The target was a bacterial PTS EIIA type-4 domain-containing protein, with this sequence: MIHGIILTHGPIGDAMIEAVRCIMGLDEGLHSLIVNNMSVTEISSRLSALILAPEVRQDGVIVMASLKGGSCWNVAVAVAKNHAHVRVISGVNLSMVLSFVTKRDSLTLDKLADAVVKDGLRGIMLHVAE

The starting design was a 77-residue minibinder: MSPAEEAERIFREMKDIFVNNPDKMTPEQKRRLAELLPKLLPLIAELAEDDPDALDFIFDPYYLRIYGFVKREEAKQ

Folding the sequences together gives this model.
Amino acid sequence: MIHGIILTHGPIGDAMIEAVRCIMGLDEGLHSLIVNNMSVTEISSRLSALILAPEVRQDGVIVMASLKGGSCWNVAVAVAKNHAHVRVISGVNLSMVLSFVTKRDSLTLDKLADAVVKDGLRGIMLHVAE
Amino acid sequence: MSPAEEAERIFREMKDIFVNNPDKMTPEQKRRLAELLPKLLPLIAELAEDDPDALDFIFDPYYLRIYGFVKREEAKQ
Repeated sequence: MIHGIILTHGPIGDAMIEAVRCIMGLDEGLHSLIVNNMSVTEISSRLSALILAPEVRQDGVIVMASLKGGSCWNVAVAVAKNHAHVRVISGVNLSMVLSFVTKRDSLTLDKLADAVVKDGLRGIMLHVAE
Repeated sequence: MSPAEEAERIFREMKDIFVNNPDKMTPEQKRRLAELLPKLLPLIAELAEDDPDALDFIFDPYYLRIYGFVKREEAKQ
């Protein structure tokens, strides 16, 4: 099973996982890492421990970070450079997490990462009055 | 029948079978949902490659609920 790690400030990842559980009754292979008051070194250490855990690293990992260019993103990208089984996405939203859970069993790691990005973008729409 | 038409037909059958209370579904209905989901998944993947906006299954509450139901039933076995 490909695992997902939601890497954010505040309990955003916990809330997203709870929403997925409420909608689908599933939460397997989803993890939240809250980086409040952590140094770059602490974030790197905790993220590395998760991605190297035997049950997590087996089939690959997608890290879903919050802000592009933020500390979560920068640390995740740096950690991922040393681990071929890890992919990093920014701008996590609920559509991305739902896409991940529903597609991880039928796609390769790279195709799954691409699908999650596409679904996260197409889940965002401005309603325009006609 | 196109892949999109086949996907919509399969998903319509799944919605017609699915009831909000799992205790009211017969074993045959549950088995049929478990048969249909694997047929639908490859079609969704194919359509997403050609036109990512063609089908929005992941935004349909019934798709998400049925997917979750089938996966939970698999875990009991």

Let's begin with the site. The target offered a hydrophobic patch made of I23, M24, L26 and L98, along with a charged region that included K103, D114, K118, D119 and R122. The binder laid its third helix across the patch, and the loop before that helix ran along the charged region.

Every structure and binding outcome here was a prediction, with no experiment behind it. Each variant was made from, and compared with, the best design up to that point, which I'll call the reference.

## Variant 1: A54T

A54T was predicted to be strongly unfavorable for binding. The binder's loop residue A54 had no steady contact with the target, yet with threonine the complex could not be modelled confidently. The contacts did not explain this, and the starting design remained the reference.

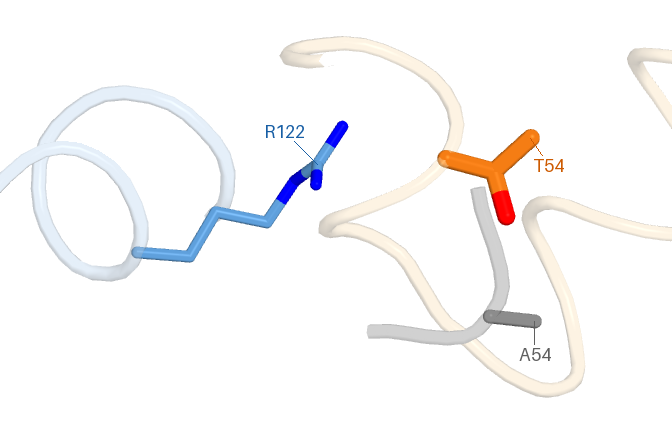
A54T overlaid on the earlier pose near target R122, with the old side chain gray, the new one orange and the target in blue. Dashes in these pictures mark polar contacts in a single prediction; the text follows the consensus of the predictions, so the two can differ.

## Variant 2: L64E

With L64E, the binder's engagement with the target was expected to be severely impaired. The leucine, on helix 3, had nestled against target I23, M24 and L98, and glutamate left no reliable pose. Burying a carboxylate among those nonpolar side chains was probably too costly.

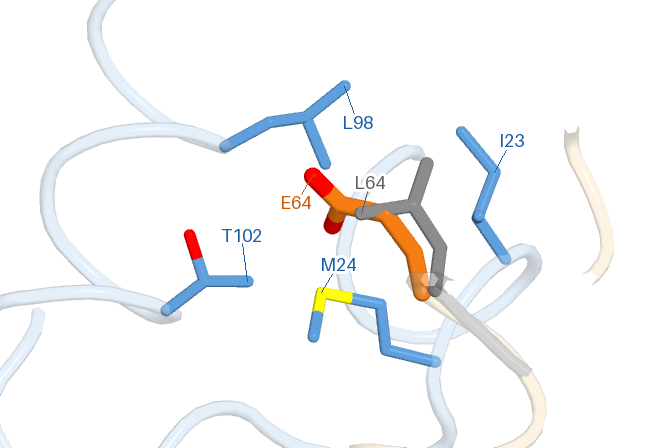
L64E overlaid on the earlier pose, with target I23, M24, L98 and T102.

## Variant 3: D53E

With D53E, the modelled complex seemed about as tightly bound. Aspartate and glutamate alike only grazed target R122 from the loop, so the extra methylene kept the charge and found no new partner. The substitution was not kept.

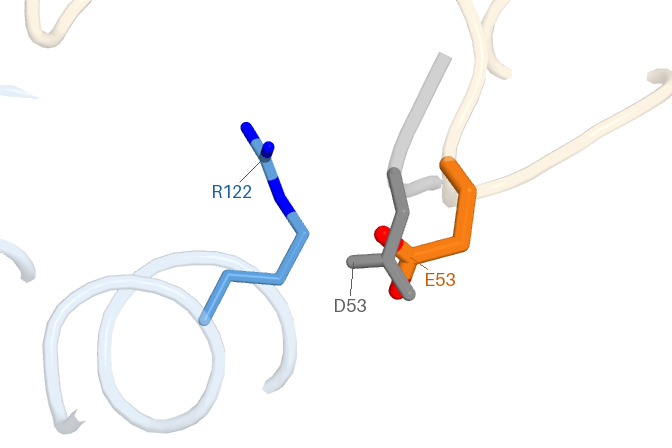
D53E beside target R122.

## Variant 4: L64R

L64R was computed to be highly unfavorable for binding. The leucine's fit against target I23, M24 and L98 gave way to an uncertain placement of the whole binder. Both signs of charge had now fared badly here, suggesting that the patch called for a nonpolar side chain.

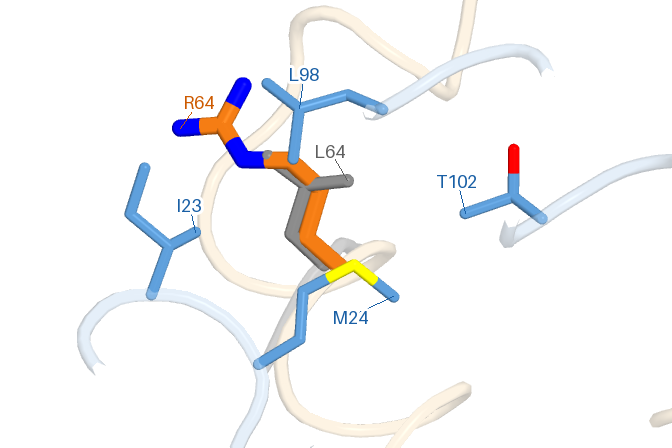
L64R with target I23, M24, L98 and T102.

## Variant 5: D56G

When the binder took on D56G, its predicted engagement was essentially preserved. The loop aspartate had formed a salt bridge with target R122, whereas glycine made no lasting contact. Perhaps the bridge was worth little, as is common for ion pairs that compete with water. The reference kept its aspartate.

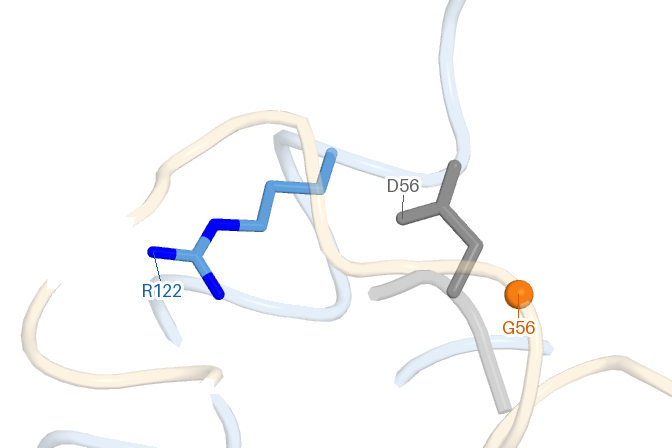
D56G beside target R122.

## Variant 6: R72S

With R72S, the predicted complex seemed more loosely bound. From helix 3, the arginine had hydrogen-bonded to the backbone of target M24 and rested against target G25. Serine was presumably too short to reach either, and the binder's position became uncertain.

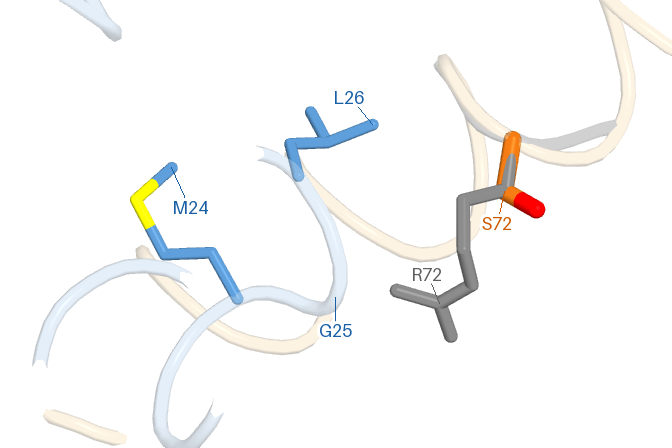
R72S with target M24, G25 and L26.

## Variant 7: L55Y

L55Y came out as very unfavorable for predicted binding. The loop leucine had only brushed target R122, and the tyrosine variant had no dependable pose. So light a contact explained little, though the loop may have lacked room for an aromatic ring.

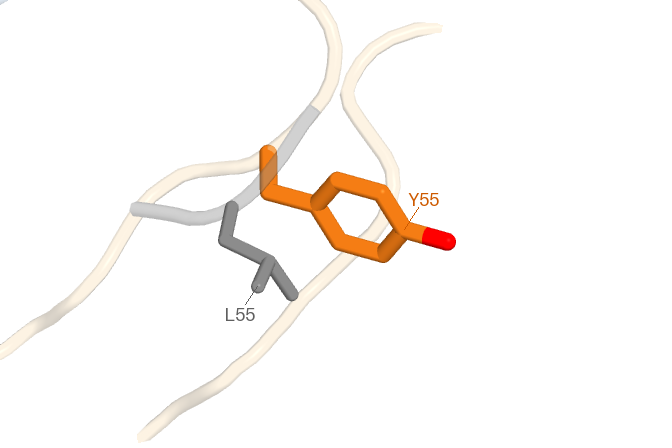
L55Y overlaid on the earlier pose, with no target residue close enough to draw.

## Variant 8: G68S

G68S was expected to impair engagement greatly. The glycine on helix 3 had just skimmed target M24 and L26, and with serine the binder could not be placed reliably. Glycine lets a helix approach a surface closely, so even a small polar side chain may have been in the way.

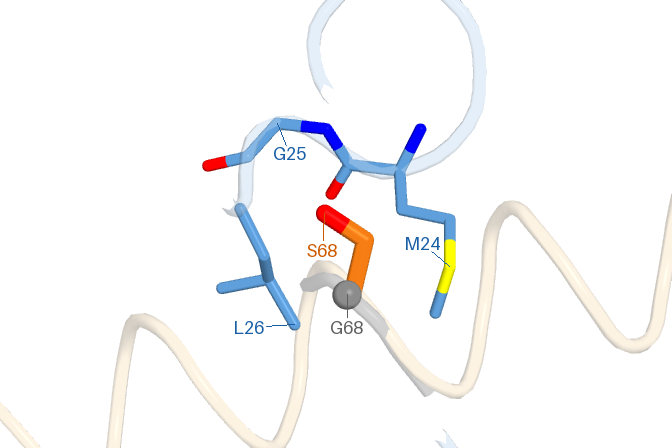
G68S overlaid on the earlier pose, with target M24, G25 and L26.

## Variant 9: S2T

With S2T, the computed complex seemed far more loosely bound. This serine, near the binder's N-terminus, had no stable contact with the target, yet adding a methyl group left the pose in doubt. Nothing in the contacts accounted for it.

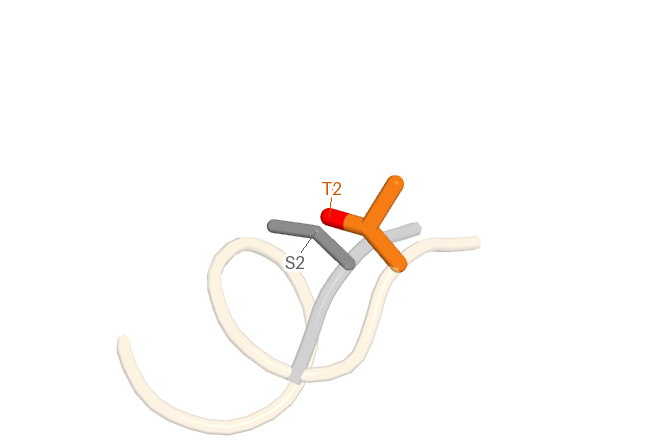
S2T overlaid on the earlier pose, with no target residue near enough to show.

## Variant 10: E49R

E49R was predicted to be sharply unfavorable for binding. The loop glutamate had made a salt bridge with target K111, and the arginine variant yielded no convincing complex. Reversing the charge likely turned attraction into repulsion along this lysine-rich part of the target.

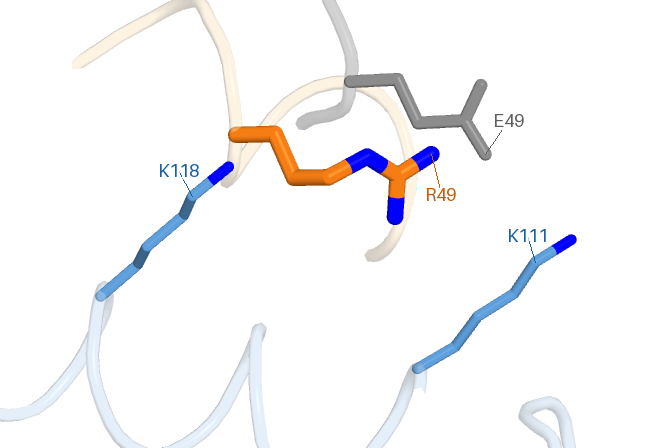
E49R with target K111 and K118.

## Variant 11: G68M

Once the binder carried G68M, its modelled engagement was badly impaired. Glycine's light touch on target M24 and L26 was replaced by an unresolved pose. Methionine is hydrophobic like those neighbors, but it fared poorly just as serine had, which pointed to a shortage of space.

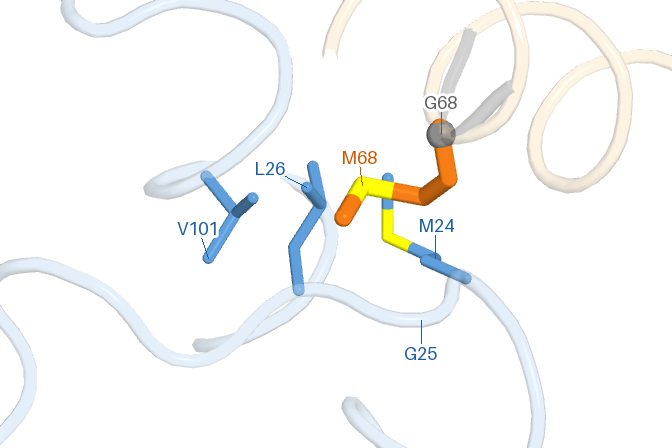
G68M overlaid on the earlier pose, with target M24, G25, L26 and V101.

## Variant 12: L64I

With L64I, the complex was predicted to be more loosely bound. Leucine had fitted against target I23, M24 and L98, while its isomer gave no trustworthy pose. Isoleucine is similarly greasy but branches nearer the backbone, so shape apparently mattered here as well as polarity.

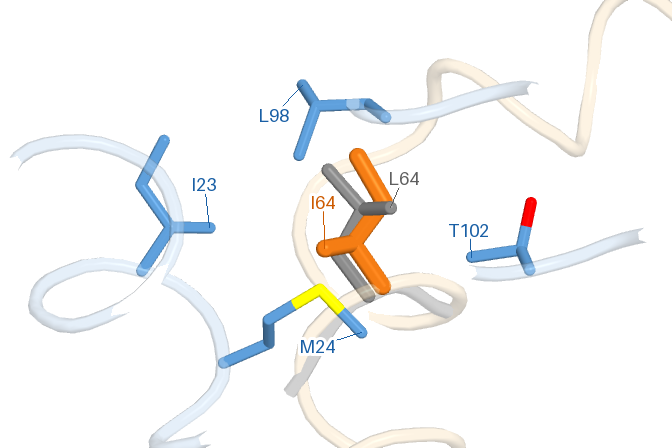
L64I with target I23, M24, L98 and T102.

## Variant 13: P61I

P61I was favorable for predicted binding. The proline, early in helix 3, had made no steady contact, whereas isoleucine leaned against target I23. That plausibly extended the binder's cover of the hydrophobic patch. This variant became the reference.

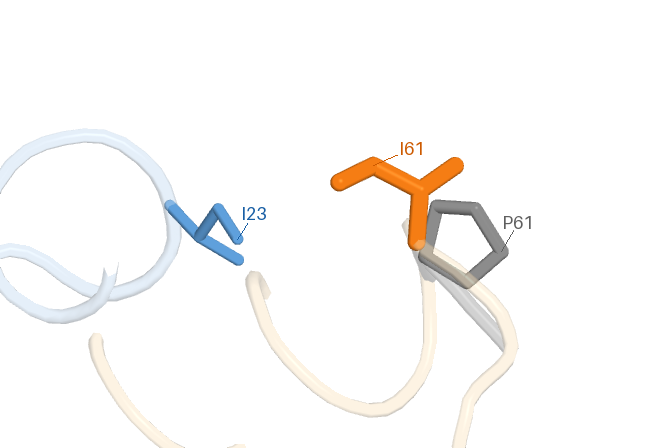
P61I beside target I23.

## Variant 14: R65W

Adding R65W to the new reference was expected to impair engagement severely. The arginine on helix 3 had made only glancing contact with target I23, and tryptophan left the binder without a clear placement. A large hydrophobic ring apparently did not suit this edge of the patch, though the contacts did not show why.

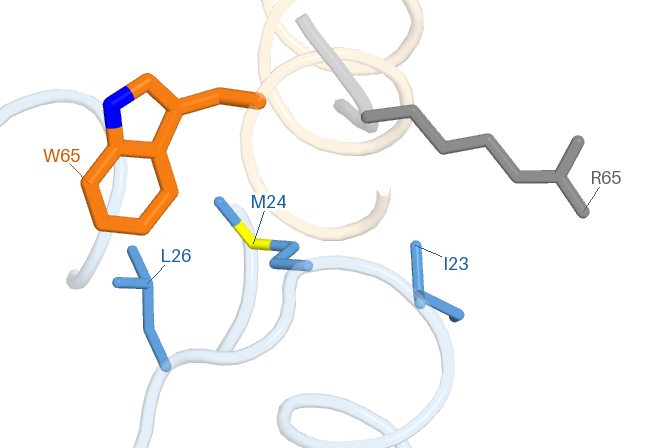
R65W overlaid on the earlier pose, with target I23, M24 and L26.

## Variant 15: L55P

With L55P, the modelled complex seemed much more tightly bound. In the reference, the leucine lay against target R122, while proline hydrogen-bonded to that residue through its own backbone. The backbone bond from binder P52 to the same arginine disappeared. Further along the loop, binder E49 gained a salt bridge with target K103 and contact with target A115, although it also approached the like charge of target D114.

Proline restricts the backbone, so it may have settled the loop into a better-fitting shape, something tyrosine could not offer. The reference now carried P61I/L55P.

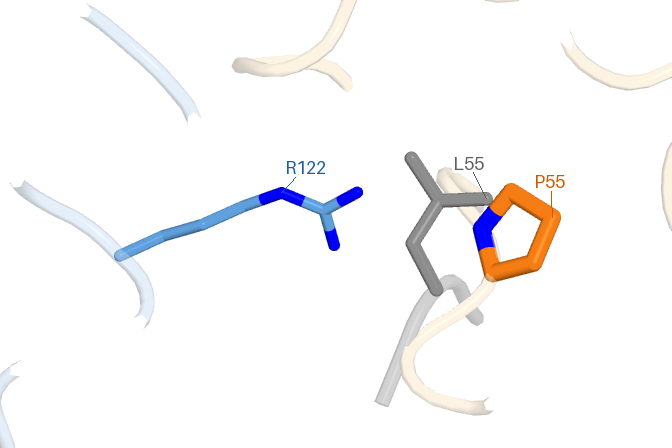
L55P beside target R122.

## Variant 16: R65D

R65D was computed to be strongly unfavorable for binding. Arginine again only grazed target I23, and aspartate gave no well-defined complex. Since two very different replacements had both done badly, the arginine may have supported the binder's own helix or charge balance.

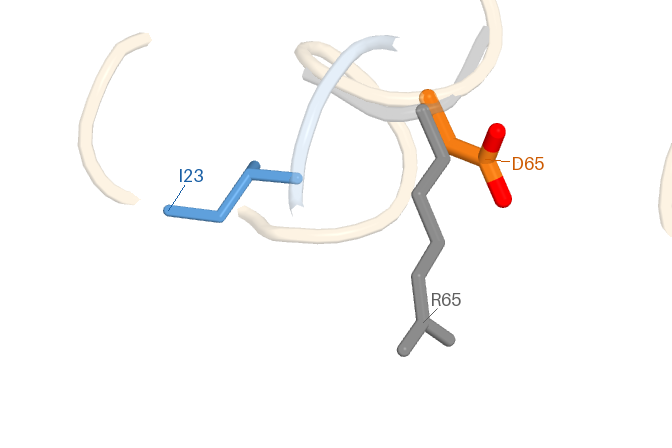
R65D beside target I23.

## Variant 17: I44Y

When the binder took on I44Y, its predicted engagement was greatly impaired. The isoleucine on helix 2 had scarcely reached target K103, and tyrosine pressed against it. Binder I58 also gained contact with target S99, and binder Y67 a hydrogen bond to the backbone of target T102.

In the loop, however, binder E49 drew away from target D114 and D119, and binder D50 lost its packing against target K118. The larger ring may have shifted the loop's seating, though these mixed changes did not clearly explain so large a drop.

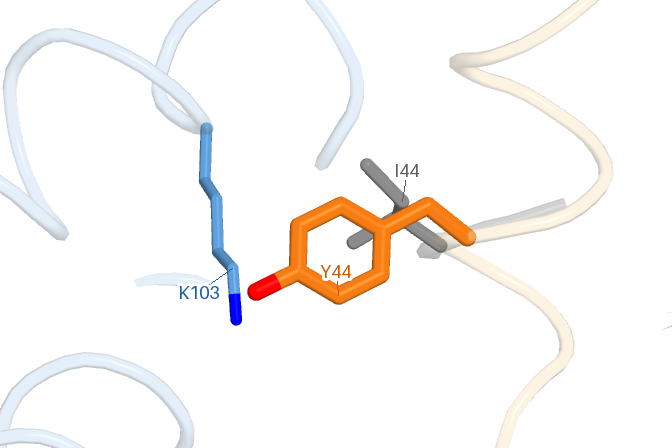
I44Y beside target K103.

## Variant 18: A54T on P61I/L55P

With A54T, the predicted complex this time seemed about as tightly bound as the reference. Alanine and threonine both brushed target R122. Binder I58 traded contact with target R122 for target S99, and binder F59 lost its packing against target S95 and D119. The contrast with the first variant suggested that tolerance for threonine depended on the surrounding sequence. It was not carried forward.

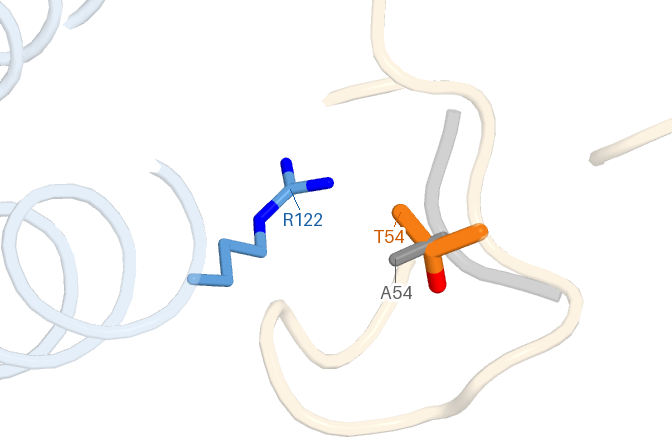
A54T beside target R122.

## Variant 19: L64I on P61I/L55P

L64I was predicted to be highly unfavorable for binding in this setting. Isoleucine still met target I23 and M24 but no longer reached target L98. Binder E49 also lost its salt bridge with target K103, its contact with target A115 and its closeness to target D114. A small change of shape at the patch thus seemed to carry through to the loop.

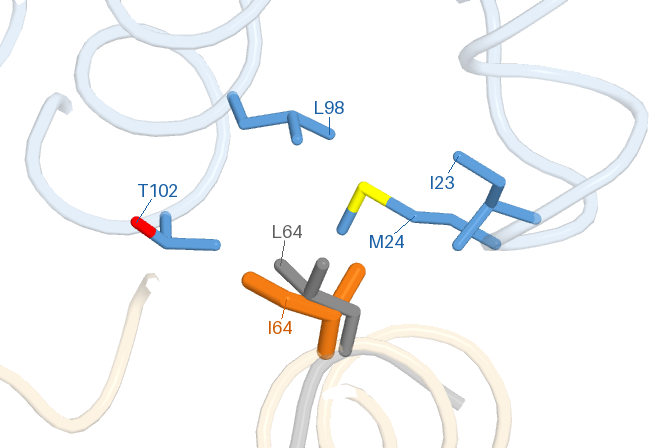
L64I among target I23, M24, L98 and T102.

## The final design and what the target favored

The best design was L55P/P61I, with a confidently modelled interface and predicted binding far better than at the start. Here is its sequence: MSPAEEAERIFREMKDIFVNNPDKMTPEQKRRLAELLPKLLPLIAELAEDDPDAPDFIFDIYYLRIYGFVKREEAKQ

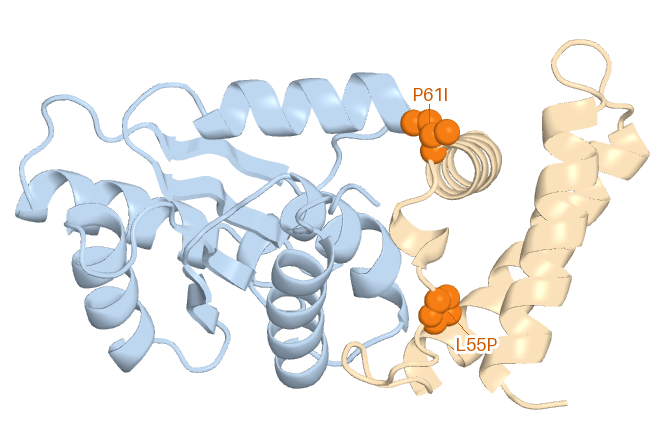
The whole final complex, with the target pale blue, the binder pale orange and the substituted side chains P55 and I61 as orange spheres.

So what did this target want? At the hydrophobic patch, the predictions favored a closely fitted helix, with leucine at binder position 64 reaching target I23, M24 and L98, and isoleucine at 61 adding contact with target I23. They preferred glycine at binder position 68 and arginine at 65 and 72, the latter bonding to the backbone of target M24. Binder Y63 and Y67 lay against target T102, and binder K71 paired with target D105, although these three were never varied.

In the charged region, the predictions favored a loop gathered around target R122, with proline at binder position 55 supplying a backbone hydrogen bond. Binder I58 and F59 provided nonpolar packing there and binder D50 paired with target K118, again without being varied. Glutamate suited binder position 49, where it met a target lysine, while the salt bridge from binder D56 appeared dispensable in the starting design.

As for what to avoid in the binder, the predictions argued against charge or early branching at 64, added bulk at 68, a short side chain at 72, a positive charge at 49, aspartate at 65, and large aromatic rings at 44, 55 and 65.